Designing a minibinder for a Kordia HPt domain

How does a small protein hold on to a surface that is both oily and charged? The HPt domain-containing protein from Kordia poses this problem at a mostly helical site, where leucine, isoleucine and phenylalanine lie among acidic side chains and lysines. Covering nonpolar groups is generally favorable, while taking water away from a charge has a cost.

The target sequence is: MQLDSPNLSYIKELADGDAEFEASLIAILKKELPKEKEAFLESIRKQNYQNSAAHVHKIKHKISILGLEKSYDFAIAFEEDLKNDNPEQYDTFLKILQNMEEFLTTI

The starting binder, 63 residues long, is: RNFTLAELRKRVRAIEIILNYFKQFVADDPGMAKADRAEYATIFKNFYRIKATREGRIAAILS

All structures and binding effects here are computed estimates, and none has been tested by experiment. Each design makes one or more replacements in the binder and is compared with the running best, initially the starting sequence.

Q: Is predicted binding lost with Ala14 to Gly and Phe47 to Tyr?

A: No, it's about the same. These positions sit in the binder's first and second helices, respectively. Neither the start nor this design can be placed reliably on the target, so there are no contacts to compare. The start remains the running best.

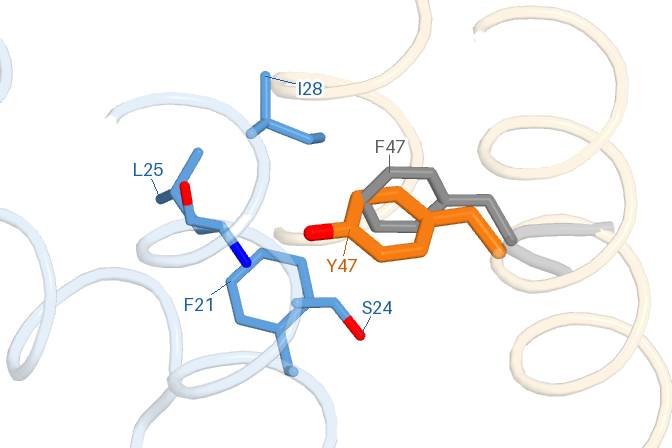
Phe47 to Tyr near target Phe21, Ser24, Leu25 and Ile28, with the old binder overlaid on the new pose, the old side chain gray, the new one orange and target residues blue. Each close-up shows one of several predicted models, with close polar atoms joined by dashes; the text goes by what most predictions agree on, which may be fewer bonds.

Q: Does Arg49 to Ser make the modeled association less stable?

A: No, stability is about the same. A long, positive side chain in the second helix becomes small and neutral, and the binder's placement stays uncertain. Arg49 is retained.

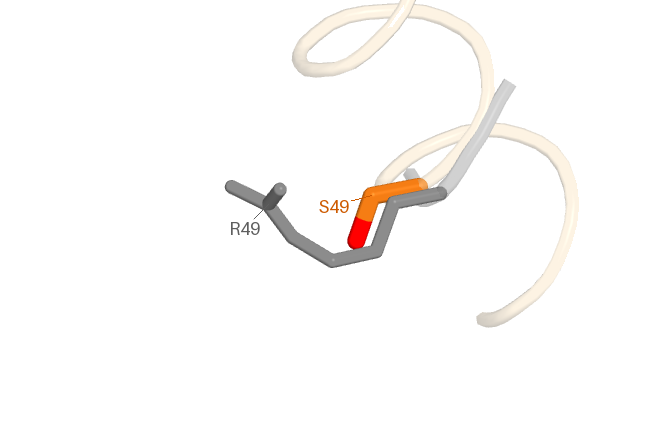
Arg49 to Ser, with the old binder overlaid on the new pose and no target residue near enough to draw.

Q: Does Ile18 to Val help or hurt predicted binding?

A: Neither. Valine trims a carbon from this first-helix side chain, but no dependable binding arrangement emerges, and Ile18 stays.

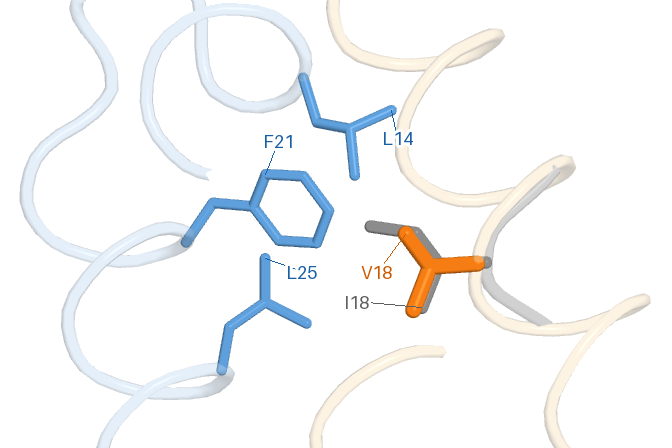
Ile18 to Val near target Leu14, Phe21 and Leu25, with the old binder overlaid on the new pose.

Q: Is binding expected to fall with Phe25 to Lys?

A: No, the prediction is much the same. Trading an aromatic ring for a positive charge in the first helix leaves the docking unresolved. The replacement is set aside.

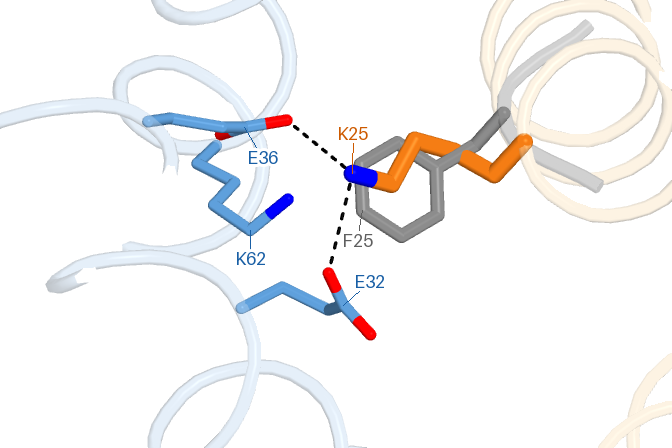
Phe25 to Lys near target Glu32, Glu36 and Lys62.

Q: Does Asn46 to Ala destabilize the modeled complex?

A: No, it fares about the same. The second helix gives up a polar amide, and the model still offers no trustworthy contacts. The start is still the running best.

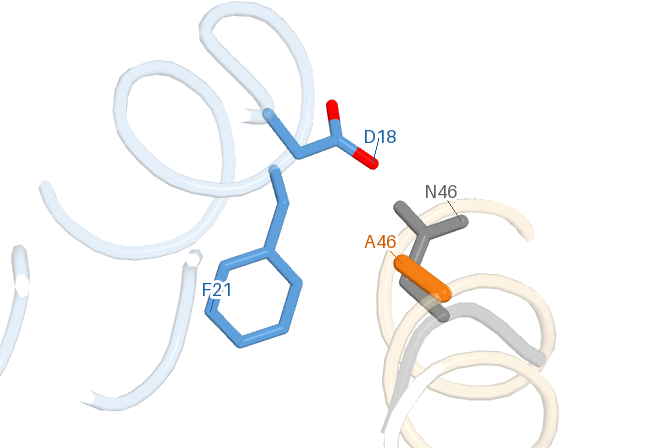
Asn46 to Ala near target Asp18 and Phe21.

Q: Do Arg11 to His and Arg54 to Tyr together help or hurt?

A: They help predicted binding greatly. The binder now has a well-defined position. His11, in its first helix, rests against target Glu13 and Leu14, while Tyr54, in its second, hydrogen-bonds to the backbone of target Leu14.

Rings may suit the surface around this leucine better than flexible, charged arginines do, despite the acidic residues nearby. Because the replacements arrive together, neither can claim the gain alone. Both enter the new running best.

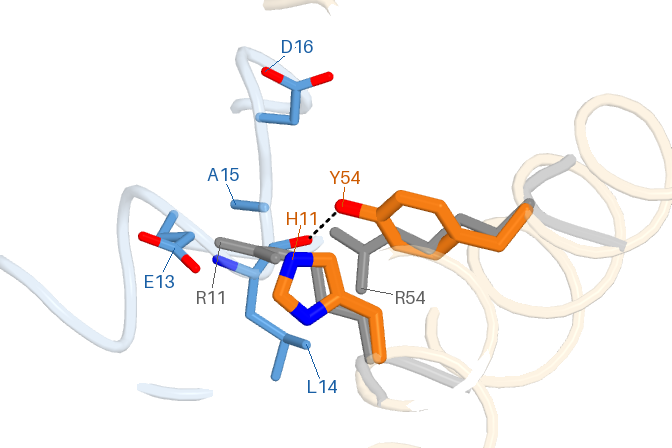
Arg11 to His and Arg54 to Tyr near target Glu13, Leu14, Ala15 and Asp16, with the old binder overlaid on the new pose.

Q: Is predicted binding lost with Ile50 to Ala?

A: No, it's gained. In the binder's second helix, Ile50 touches target Ala15, Asp18 and Phe21, whereas alanine touches only Phe21. Elsewhere, binder Ile15, Ile18 and Glu39 gain contact with target Phe21, Leu25 and Lys31, respectively. The smaller side chain may let the helices settle more snugly. Ala50 is carried forward.

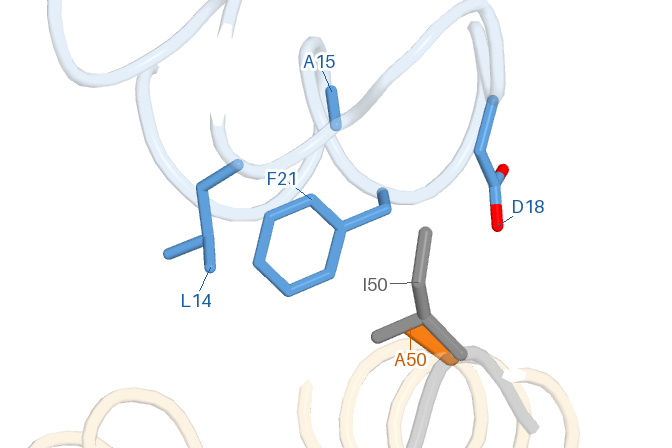
Ile50 to Ala near target Leu14, Ala15, Asp18 and Phe21.

Q: Does Arg1 to Ala make the computed association less stable?

A: No, stability is about the same. This binder loop residue loses its salt bridge to target Glu13 but keeps its backbone hydrogen bond to target Asp16. The salt bridge seems dispensable, and the running best is unchanged.

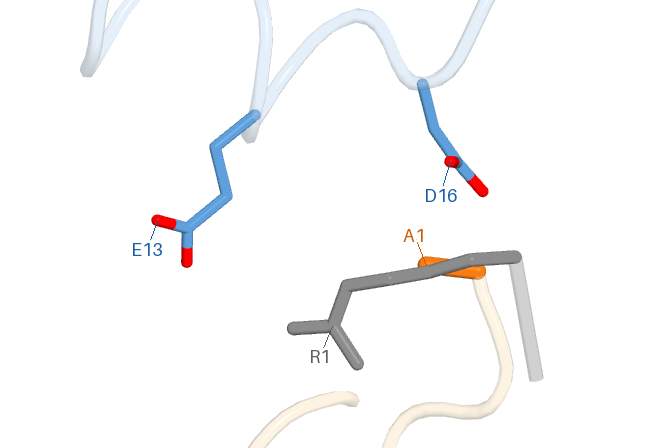
Arg1 to Ala near target Glu13 and Asp16.

Q: Does Asp36 to Leu help or hurt?

A: It hurts predicted binding. Asp36, in the binder's second helix, forms a salt bridge with target Lys31, which leucine can only lean against. Binder Phe22 gains contact with target Leu25, but binder Ile18, Tyr21 and Phe47 lose their respective contacts with target Leu25, Lys62 and Ile28. Both the missing charge and this wider rearrangement may contribute. Asp36 stays.

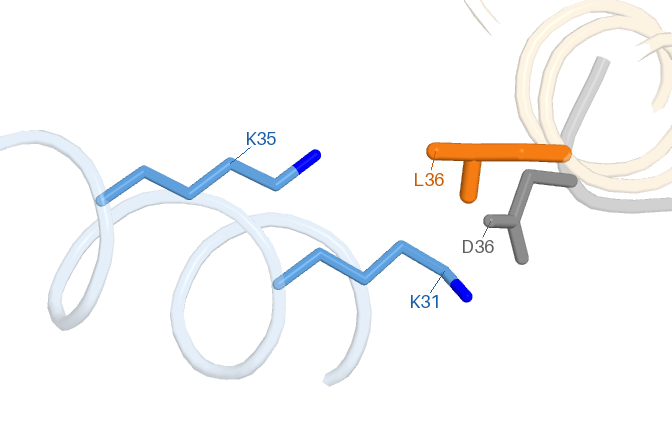
Asp36 to Leu near target Lys31 and Lys35.

Q: Is predicted binding lost with Arg1 to Lys and Phe25 to Ile?

A: Yes, it declines sharply. In the binder's loop, lysine keeps neither the salt bridge to target Glu13 nor the backbone bond to target Asp16. In its first helix, Phe25 spans target Glu32, Lys35 and Glu36, while isoleucine reaches only Glu32.

Despite some new contacts elsewhere, packing is also lost at target Leu14, Asp16 and Phe21. The ring's reach may matter, but the replacements' effects cannot be separated. Neither is kept.

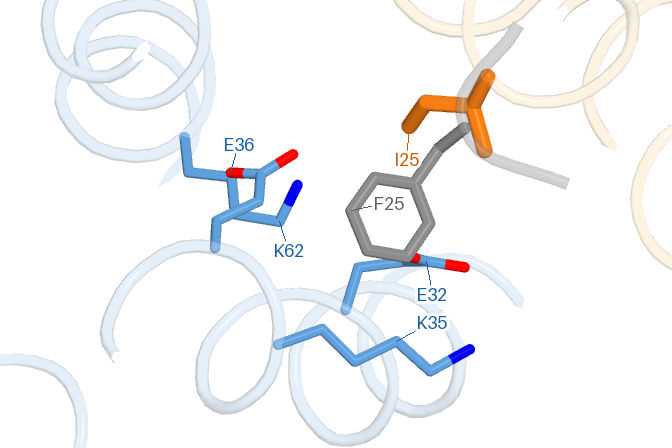
Phe25 to Ile near target Glu32, Lys35, Glu36 and Lys62.

Q: Does Phe3 to Tyr make the modeled association less stable?

A: No, it's about as stable. Phe3, in the binder's loop, lies against target Glu13 and Asp16. Tyrosine keeps the Asp16 contact and hydrogen-bonds to the Glu13 backbone, while binder Arg1 loses its salt bridge to that glutamate. Gain and loss may cancel, and Phe3 remains.

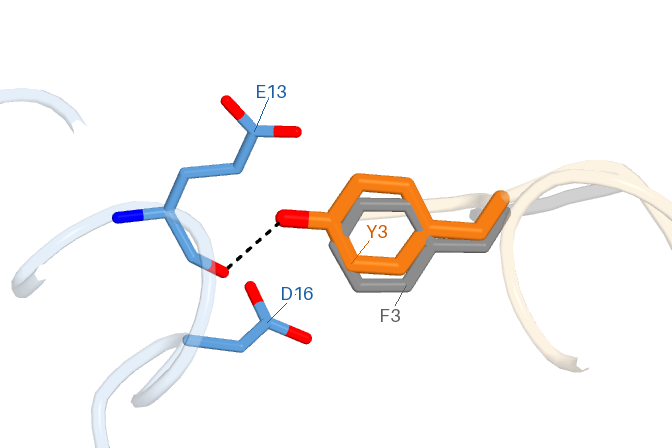
Phe3 to Tyr near target Glu13 and Asp16.

Q: Does Phe47 to Tyr, on its own, help or hurt?

A: It hurts predicted binding badly. From the binder's second helix, Phe47 nestles among target Phe21, Ser24, Leu25 and Ile28. With tyrosine, the binder no longer docks convincingly, perhaps because a hydroxyl is costly to bury in this largely nonpolar patch. The earlier design containing Tyr47 had no reliable interface to lose, which may explain its neutral result. Phe47 stays.

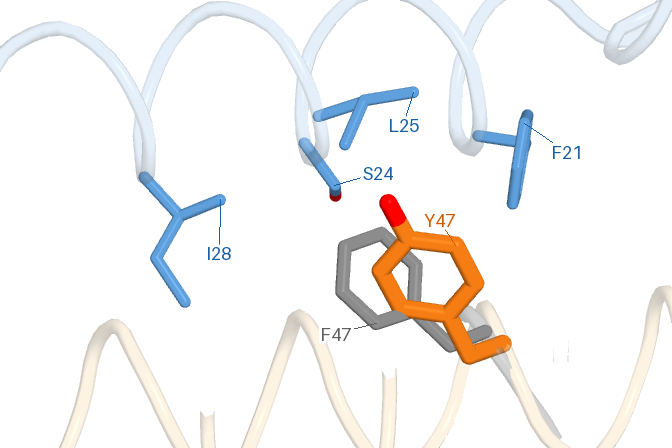
Phe47 to Tyr near target Phe21, Ser24, Leu25 and Ile28, with the variant overlaid on the earlier design's pose.

Q: Is predicted binding lost with Asp36 to Glu?

A: No, it's preserved. The longer acid in the second helix forms its salt bridge with target Lys35 in place of Lys31. Given the leucine result, a negative charge seems to suit this position, with either lysine as a partner. The running best keeps Asp36.

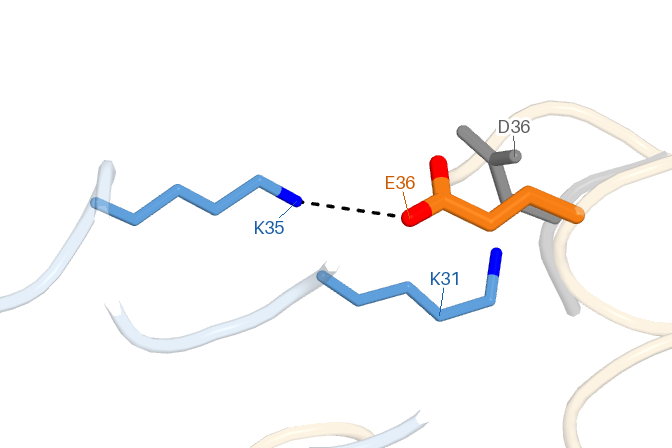
Asp36 to Glu near target Lys31 and Lys35.

Q: Does Tyr21 to Asp destabilize the modeled complex?

A: No, it becomes more stable. Tyr21, in the binder's first helix, hydrogen-bonds to target Glu36, Lys62 and the Lys58 backbone, and lies against Lys58 and His61. Aspartate only grazes target Glu32 and His61, so the local contacts do not explain the gain.

Elsewhere, binder Ile18 reaches target His61, binder Phe25 meets target Lys31, and binder Asn46 hydrogen-bonds to the backbone of target Glu20. Other contacts disappear, including binder Asp36's salt bridge, so that pairing is evidently not essential. Removing the bulky ring may allow a better overall fit. This design becomes the running best.

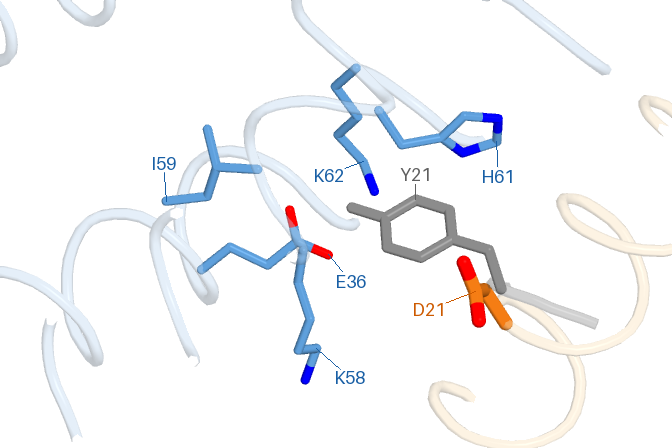
Tyr21 to Asp near target Glu36, Lys58, Ile59, His61 and Lys62.

Q: Does Ile18 to Ser help or hurt?

A: It hurts predicted binding severely. Ile18 extends from the binder's first helix to target Leu25, Ile28, His61 and Ile65, while serine merely brushes Ile65. The binder shifts, its Phe22 meets target Leu25 and Ile65, and it loses contacts at target Leu14 and Asp16. A small polar side chain probably cannot fill this hydrophobic space. Ile18 is retained.

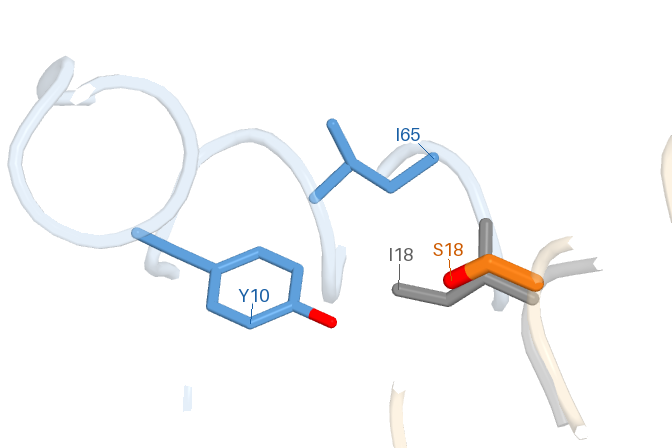
Ile18 to Ser near target Tyr10 and Ile65, with the old binder overlaid on the new pose.

Q: Is predicted binding lost with Arg1 to His and Ile15 to Trp?

A: Yes, it falls steeply. In the binder's loop, the backbone bond to target Asp16 dwindles to a glancing touch. In the first helix, Ile15 contacts target Leu14 and Phe21, but tryptophan keeps only Leu14. Binder Ile18 also loses target Leu25 and His61. Tryptophan may be too bulky here, although this design does not isolate its effect. Neither replacement is kept.

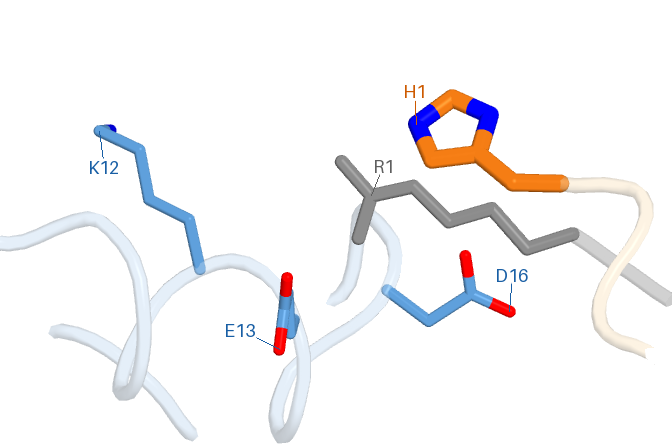
Arg1 to His near target Lys12, Glu13 and Asp16.

The best design overall combines Arg11 to His, Tyr21 to Asp, Ile50 to Ala and Arg54 to Tyr, and is predicted to bind far better than the start.

Its sequence is: RNFTLAELRKHVRAIEIILNDFKQFVADDPGMAKADRAEYATIFKNFYRAKATYEGRIAAILS

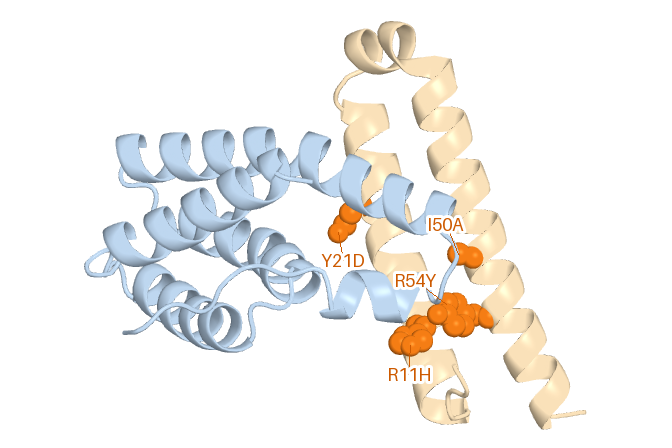
The final complex, with the target pale blue, the binder pale orange and side chains that differ from the start as orange spheres.

The predictions favor a nonpolar center, with binder Ile15, Ile18 and Phe47 covering target Leu14, Phe21, Leu25, Ile28 and Ile65. They also favor binder His11 and Tyr54 as a pair beside target Leu14, a small alanine at binder position 50, and aspartate over tyrosine at binder position 21. Around this center, the model pairs binder Asp29 and Glu39 with target Lys35 and Lys31, and binder Arg49 and Arg57 with target Asp18 and Asp16.

On the binder, the predictions argue against a hydroxyl on the ring at 47, a small polar residue at 18, and leucine in place of an acid at 36. Keeping Ile15 and Phe25 also looks prudent, though that evidence comes from paired replacements. Overall fit appears to matter more than how much of the target any one side chain touches.